# Fitting a nanobody to an archaeal DUF309 protein

How can a binder cover oily side chains when charged ones lie right beside them? This site, on an archaeal DUF309 domain-containing protein, mixes the two. Burying nonpolar surface is generally favorable, but burying a charge without a partner is costly.

Target sequence: MKWDSELWKNNQGYLFGIDLYNFHYYWEAHEAWEGLWIASVRNSSEHRFLQGLIKLGAALLKIRMAEYEIQDLIGARNLASSGIDLLSKVGIDQFMGLEIPKFLESYQDFVNPIYDNQIPVIDRKTPRIKLMI

Starting nanobody sequence: QVQLQESGGGLVQPGGSLRLSCSASGSDFSEKLMGWYRQALGKQRELVANIFPLGVADYIDSVKGRFTISRDNAKNMVYLQMNSLKPEDTAVYFCNAKEIPARGPPRLDQYWGQGTQVTVSS

This is the structural model for those sequences.
């Protein structure tokens, strides 16, 4: 299904994915965004943005799972690094309501302990996606 | 630390309408998952509708098309518009708020109102 990133305020799948991410339902957030990502043009800002969000959410899911299986930190590092890189290459600082550099700074600060084999706690302090109207 | 207060319940004839309101006190209303639950006499409390911060709503099948949940984040209000009411909708209706806990990964913290009676009878 074709969609328009300039109309993001009316995109139910996008907005639901943001709410799901912010409630730590990372797998469900991926499901909400997947159709938009598949329908996006390869190498577009939209494609990088959604792929990045999906990977950043998946990294947080891996971090939560690392409390049960520490080897999930390997996947968490790979997903976080890849997602940060994708968002940094969107090329537009405010995209679909997200202030990308500000969000990435907070996200990176939160996940940095995983590179020292520490497991940050997923709770209210976990950086939220905040959409600017 | 959230206090919820419902209003708008009452007695109505089958086919009628009611609008329930829930006012929330406390911070961060715009970050909470809000909902309405109901409990009929002799039954367990059940979900009726939820609404996420950015406005996506979900309903149980028995109320779809008849009930509409909405929220006003600026006024810290959540509403349940109930149309085409049936006797089986008779229950105490509770406002509910859920949020991410301050520490740790346990289930969501949640808060309840006192409830408001809805009675649908001839």
């Amino acid at each position: 299904m074709k969609w328009d990133s300039e109309l993001w305020k009316n995109n139910q799948g996008y907005l639901f994915g943001i709410d799901l991410y912010n409630f730590h339902y990372y797998w469900e957030a991926h499901e909400a965004w997947e159709g938009l990502w598949i329908a996006s043009v390869r190498n577009s800002s939209e494609h990088r943005f959604l792929q990045g969000l999906i990977k950043l959410g998946a990294a947080l899911l891996k971090i939560r799972m690392a409390e049960y299986e520490i080897q999930d930190l390997i996947g968490a590092r790979n997903l976080a690094s890849s997602g940060i890189d994708l968002l940094s290459k969107v090329g537009i600082d405010q995209f679909m309501g997200l202030e990308i550099p500000k969000f990435l700074e907070s996200y990176q600060d939160f996940v940095n302990p995983i590179y020292d084999n520490q497991i940050p706690v997923i709770d209210r302090k976990t950086p939220r996606i905040k959409l600017m109207i | 630390q959230v206090q919820l207060q419902e209003s708008g319940g009452g007695l109505v004839q089958p086919g009628g309408s009611l609008r329930l309101s829930c006012s929330a006190s406390g911070s961060d209303f715009s970050e909470k998952l809000m909902g309405w639950y109901r409990q009929a006499l002799g039954k367990q409390r059940e979900l009726v509708a939820n609404i996420f911060p950015l406005g996506v709503a979900d309903y149980i099948d028995s109320v779809k098309g008849r009930f509409t949940i909405s929220r006003d984040n600026a006024k810290n209000m959540v509403y349940l518009q109930m149309n085409s009411l049936k006797p089986e909708d008779t229950a105490v209706y509770f406002c509910n708020a859920k949020e991410i806990p301050a520490r740790g990964p346990p289930r969501l913290d949640q808060y309840w109102g006192q409830g408001t009676q809805v009675t649908v009878s001839s």

All structures and binding outcomes here are computed estimates, and none has been measured. Numbering runs sequentially along each chain, without an antibody numbering scheme.

The target presents helical residues, including Phe16, Asp19 and Phe23, and loop residues, including Arg124 and Arg128. The nanobody's CDR2 lies against the helical part, while CDR1 and CDR3 reach both Phe23 and the arginines. Every edit is in the binder, and each mutant is compared with the reference, the best design up to that point.

## The CDR3 and CDR2 loops

If you tried A102R and R107S, what would you anticipate for binding? A large predicted decline. In CDR3, Ala102 only grazes the target's Asp123 and Arg124, and Arg107 has no lasting contact. The mutant cannot be placed reliably. A new positive charge near Arg124 may be repelled, though the paired edits prevent a firm conclusion.

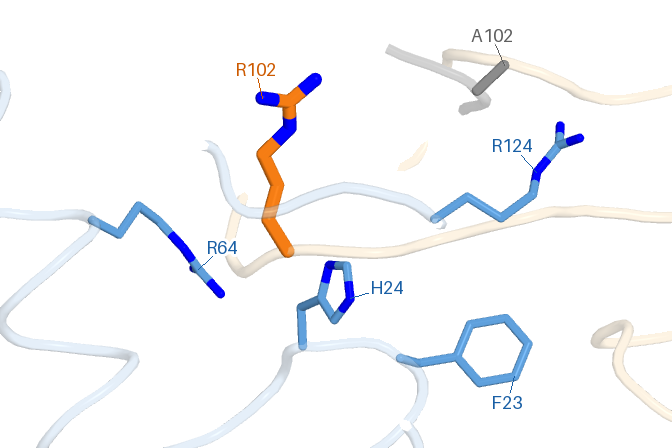
A102R is overlaid on the reference pose near target Phe23, His24 and Arg124, with the old side chain gray, the new one orange and target residues blue. Dashes in these pictures mark polar contacts in a single prediction; the discussion ignores those that don't recur across predictions.

Do L54V and L108I raise, lower or preserve binding? They lower it sharply in the prediction. Leu54 in CDR2 rests against the target's Leu15, Ile18 and Asp19, with a backbone hydrogen bond to Asp19; Leu108 in CDR3 meets target Phe23. No dependable pose emerges. Both replacements stay oily but branch closer to the backbone, so shape may matter.

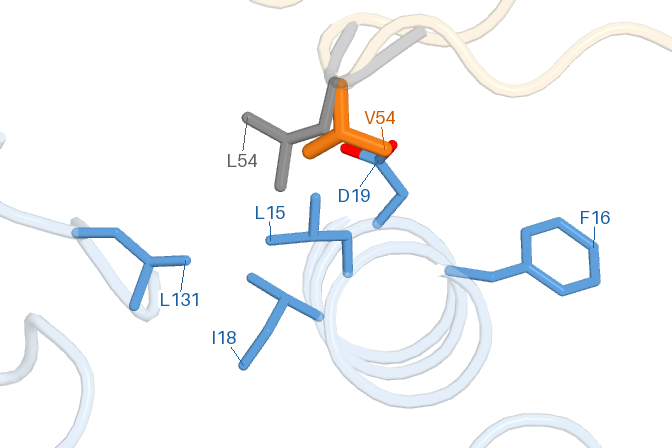
L54V is overlaid on the reference pose beside target Leu15, Ile18 and Asp19.

Is the effect of V56E and G104T on affinity positive, negative or null? It is predicted to be strongly negative. Val56 in CDR2 contacts target Phe16, and Gly104 in CDR3 brushes target Val121. The mutant's position is uncertain. A carboxylate may suit the aromatic face poorly, or threonine may restrict a loop that needs glycine's freedom.

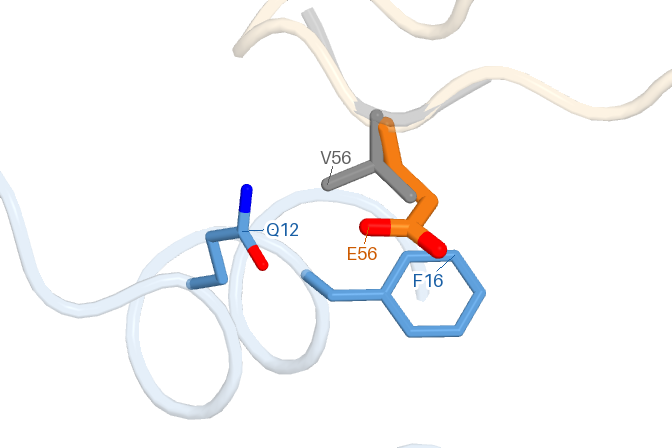
V56E is shown with target Gln12 and Phe16.

Which direction does binding move with L54F, A102G and P105V? Steeply downward, by the prediction. A rigid ring replaces the leucine beside the target helix, while CDR3 loses a methyl group near target Arg124 and a proline with no regular contact. Crowding or a looser loop could be responsible, but there is no trustworthy pose to tell them apart.

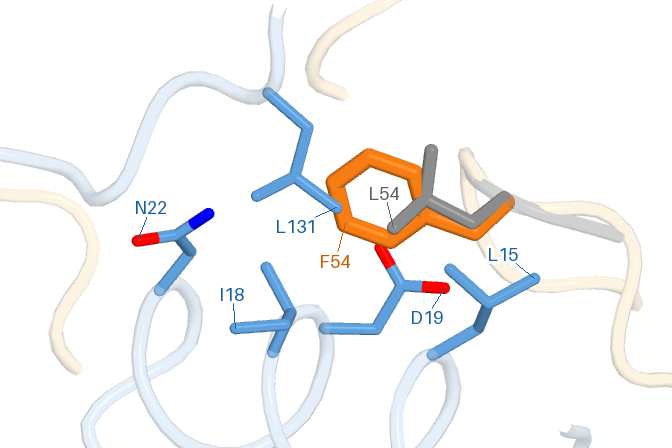
L54F is overlaid on the reference pose near target Leu15, Ile18, Asp19 and Asn22.

## Around Phe16 and Arg124

What would you expect from V56R with A102V? A predicted improvement. Arg56 keeps the contact with target Phe16, and Val102 settles against target Arg124, which alanine hardly reached. The binder's Asp109 also gains a salt bridge to Arg124. Arginine can lie favorably against an aromatic ring, and valine offers more nonpolar surface than alanine, so either could contribute. Both edits enter the reference.

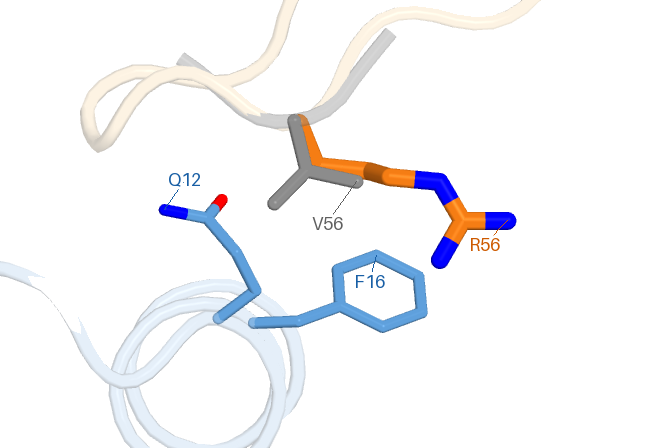
V56R is shown beside target Gln12 and Phe16.

Do L54I and I100L strengthen, weaken or preserve binding? They are predicted to weaken it greatly. Ile100 in CDR3 spans the target's Phe23, His24, Asp123 and Arg124, and its backbone hydrogen-bonds to Arg124. Like Leu54, it is replaced by an isomer, yet the mutant finds no reliable placement. Equal size and greasiness apparently cannot guarantee an equal fit.

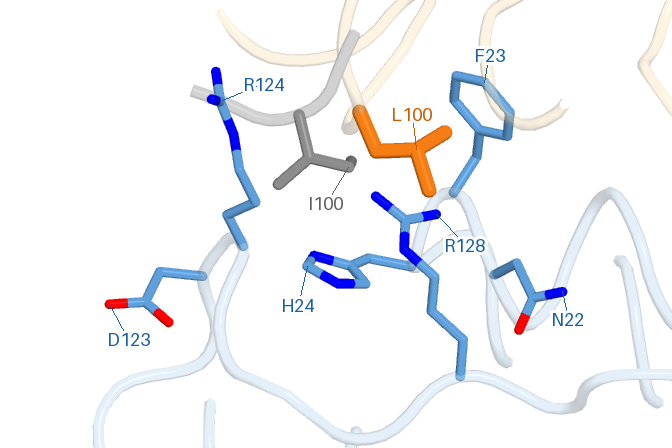
I100L is overlaid on the reference pose among target Phe23, His24, Asp123 and Arg124.

Is the effect of L54F, P101F and D109G positive, negative or null? Computed affinity takes a strongly negative turn. Besides enlarging residue 54, the edits replace a CDR3 proline that skims target Asp123 and Arg124 and remove the carboxylate of Asp109. Glycine cannot keep that salt bridge to Arg124, a plausible cost, although the pose is too uncertain to inspect.

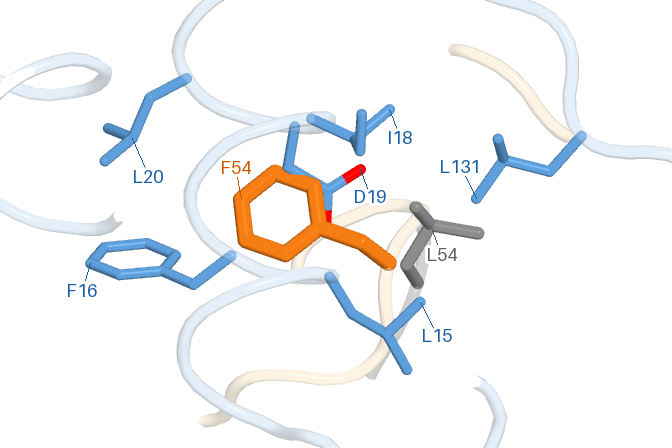
L54F is overlaid on the reference pose near target Leu15, Phe16, Ile18 and Asp19.

Which way does binding move with K98A and P105S? Upward, in the prediction. At the base of CDR3, Ala98 has only the faint contact with target Phe23 that lysine had, and Ser105, like proline, makes no sustained contact. The contacts do not explain the gain; an effect on loop shape or overall charge is possible. Both edits join the reference.

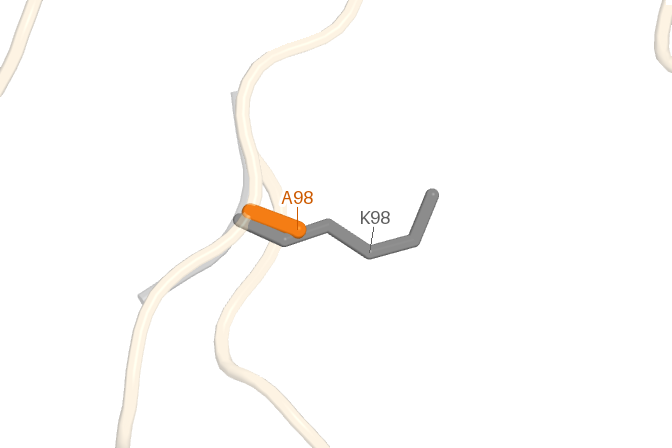
K98A is shown with no target residue close enough to be drawn.

## Along the target helix

If you tried F52V, L54H and G55H, what would you anticipate? A severe decline in predicted binding. Phe52 in CDR2 covers the target's Phe16, Asp19 and Phe23, and Gly55 just reaches Asp19. The mutant has no credible pose. Shrinking the ring to valine while adding two polar rings nearby probably spoils the nonpolar fit.

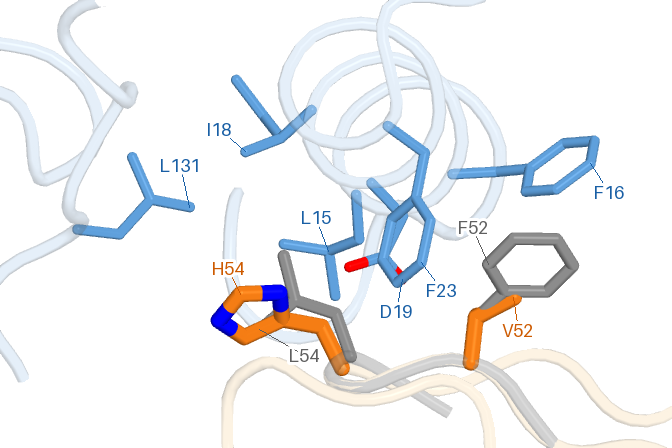
L54H and F52V are overlaid on the reference pose by target Leu15, Phe16, Asp19 and Phe23.

Do L54F and R56F raise, lower or preserve binding? They lower it, as computed. Phe54 keeps leucine's partners and adds target Leu131. Phe56 extends from target Phe16 to Asp19 and Leu20, and its backbone and that of Gly55 gain hydrogen bonds to Asp19. Binder Phe52 reaches target Tyr25 but leaves Phe16, while Pro53 loses Asp19 and Leu108 loses Phe23. The added rings seem to shift the binder, trading away contacts that matter more.

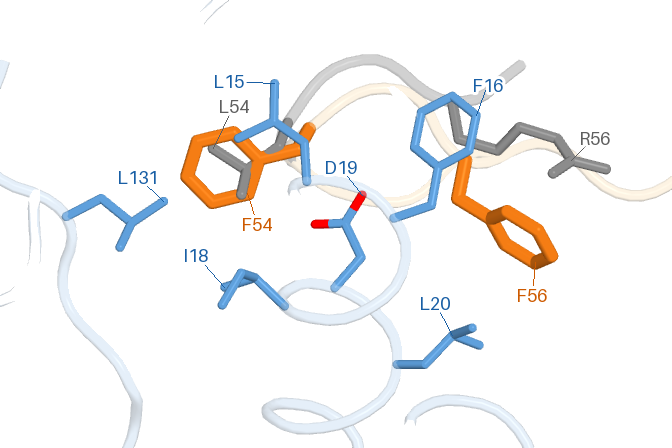
L54F and R56F are shown with target Leu15, Phe16, Asp19, Leu20 and Leu131.

Is the effect of F52K and R56W on affinity positive, negative or null? The prediction is heavily negative. Both original residues lie against target Phe16, and the mutant cannot be positioned with confidence. Lysine might pair with target Asp19, but it gives up a flat face against two phenylalanines. Tryptophan may also be too broad for position 56.

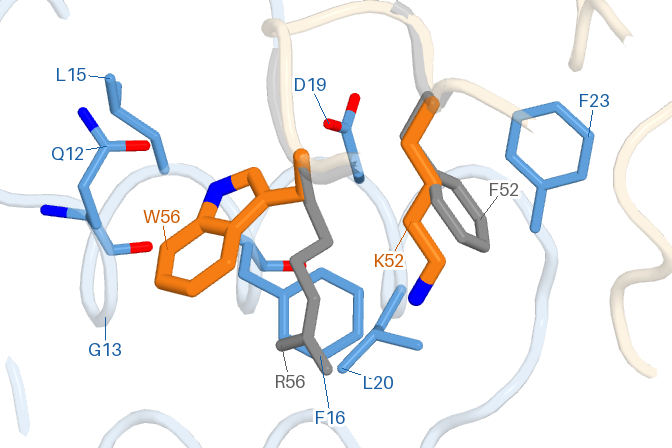
R56W and F52K are overlaid on the reference pose near target Phe16, Asp19, Leu20 and Phe23.

Which direction does binding take with E31D and F52L? Far downward, by computation. In CDR1, Asp31 retains glutamate's contact and salt bridge with target Arg128, and Leu52 keeps the partners of Phe52. The losses appear in CDR3: Glu99 no longer nestles against target Arg124, and Ile100 loses both Asp123 and its hydrogen bond to Arg124. Smaller side chains may hold their own partners only by pulling the binder out of register.

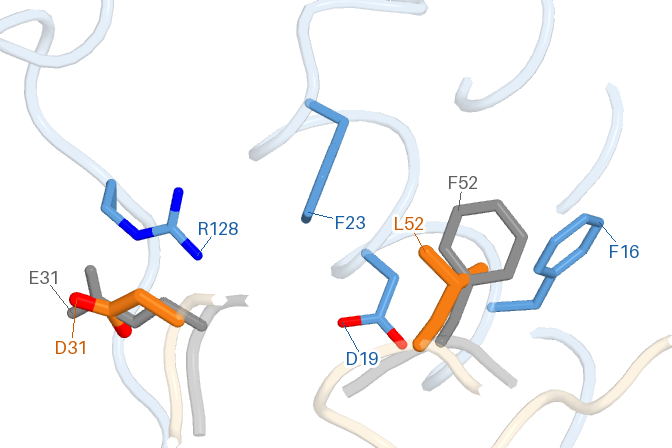
F52L and E31D are shown with target Phe16, Asp19, Phe23 and Arg128.

## Around Phe23 and the target loops

What outcome would you anticipate from P53R, I100Y and P101D? A large drop in predicted binding. Pro53 in CDR2 sits against target Asp19 and Phe23, while Ile100 and Pro101 lie by target Arg124. The new charges look complementary to those neighbors, yet no convincing pose results. Removing two backbone-stiffening prolines and enlarging residue 100 may outweigh any attraction.

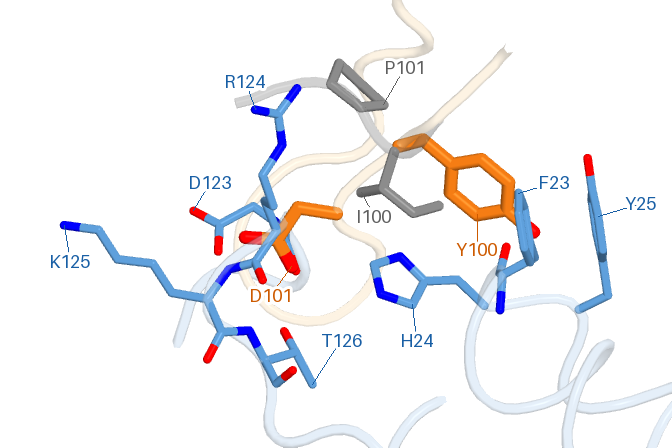
I100Y and P101D are overlaid on the reference pose near target Phe23, His24, Asp123 and Arg124.

Do F52W, P106L and D109E raise, lower or preserve binding? They raise it, according to the prediction. Trp52 keeps the target's Phe16, Asp19 and Phe23 and also reaches Leu20 and Tyr25. Glu109 maintains the salt bridge to target Arg124, and Leu106, like proline, has no persistent contact. Binder Glu99 loses its close fit against Arg124 but keeps its salt bridge. The broader ring is a likely contributor, though it is not tested alone. All three edits pass into the reference.

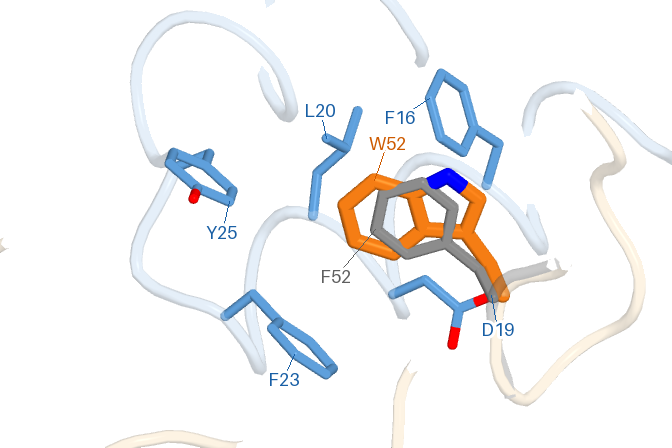
F52W is shown among target Phe16, Asp19, Leu20, Phe23 and Tyr25.

Is the effect of L54I with L108V positive, negative or null? Markedly negative for modelled affinity. The original leucines meet the target helix at Leu15, Ile18 and Asp19 and at Phe23, respectively, and the mutant lacks a dependable pose. Branching next to the backbone may again cost reach or fit, at either position.

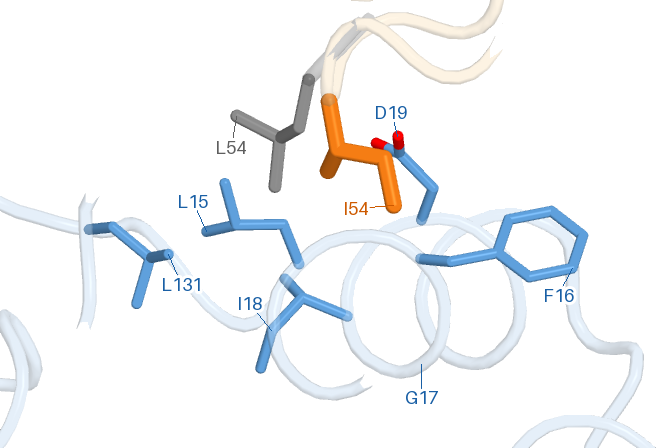
L54I is overlaid on the reference pose beside target Leu15, Ile18 and Asp19.

Which way does binding move with L33Y and E99R? Sharply downward, as predicted. In CDR1, Tyr33 keeps leucine's contact with target Phe23. In CDR3, Arg99 lies against target Arg124, putting two positive charges together where glutamate forms a salt bridge. That reversal is the likelier cause, although tyrosine's bulk could contribute.

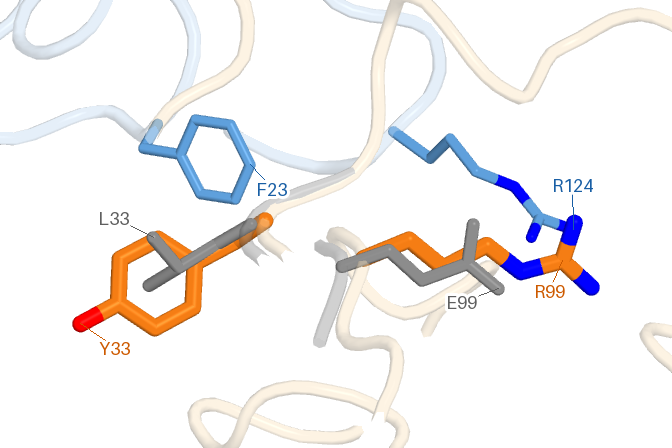
E99R and L33Y are shown with target Phe23 and Arg124.

If you tried P53L and P101G, what would you anticipate? A steep predicted decline. Leu53 still meets target Phe23 but exchanges proline's close fit against Asp19 for a backbone hydrogen bond. Gly101, like proline, scarcely reaches target Arg124. Such small contact changes do not explain the loss well; the prolines may help hold both loops in shape.

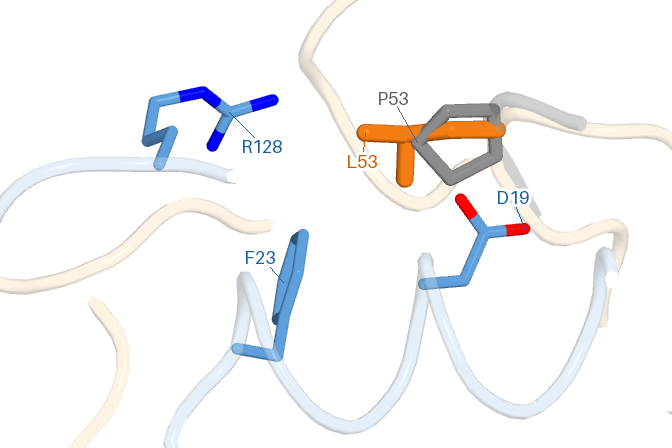
P53L is shown with target Asp19, Phe23 and Arg128.

## The whole interface

The best design overall carries F52W, V56R, K98A, A102V, P105S, P106L and D109E. Its predicted binding is far better than that of the starting nanobody, and its interface is modelled with confidence.

Final nanobody sequence: QVQLQESGGGLVQPGGSLRLSCSASGSDFSEKLMGWYRQALGKQRELVANIWPLGRADYIDSVKGRFTISRDNAKNMVYLQMNSLKPEDTAVYFCNAAEIPVRGSLRLEQYWGQGTQVTVSS

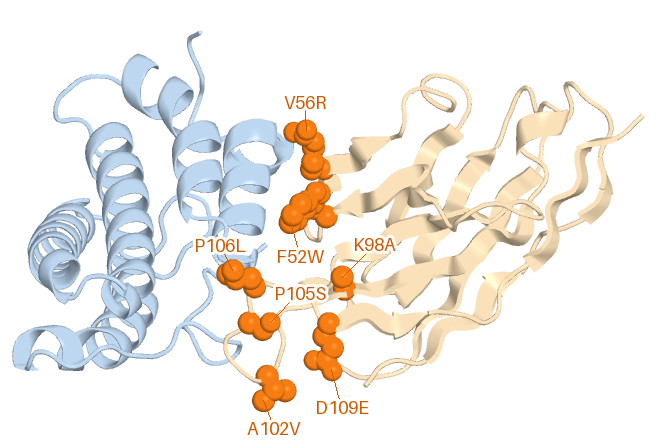
The final complex is shown with the target pale blue, the binder pale orange and side chains that differ from the start as orange spheres.

What does this target want from a binder? On the helix, the predictions favor a broad aromatic residue at binder position 52, with tryptophan spanning the target's Phe16, Phe23 and their neighbors. They favor Pro53 and Leu54 beside it, and Arg56 against target Phe16. Every mutant that replaces Leu54 is predicted to bind less well, though each carries other edits too. Binder Leu33, Ile100 and Leu108 complete the nonpolar cover of target Phe23, and the backbones of Leu54 and Ile100 supply hydrogen bonds to target Asp19 and Arg124.

At the target's loops, the predictions favor acidic partners: binder Glu31 for Arg128, and Glu99 and an acidic residue 109 for Arg124. They disfavor designs that bring positive charge toward Arg124, shrink residue 52, put an acid or a ring at 56, or replace Pro53 or Pro101. Because the edits come in groups, these preferences are inferences, but together they suggest matching the shape of the oily surface closely while giving the neighboring charges a partner.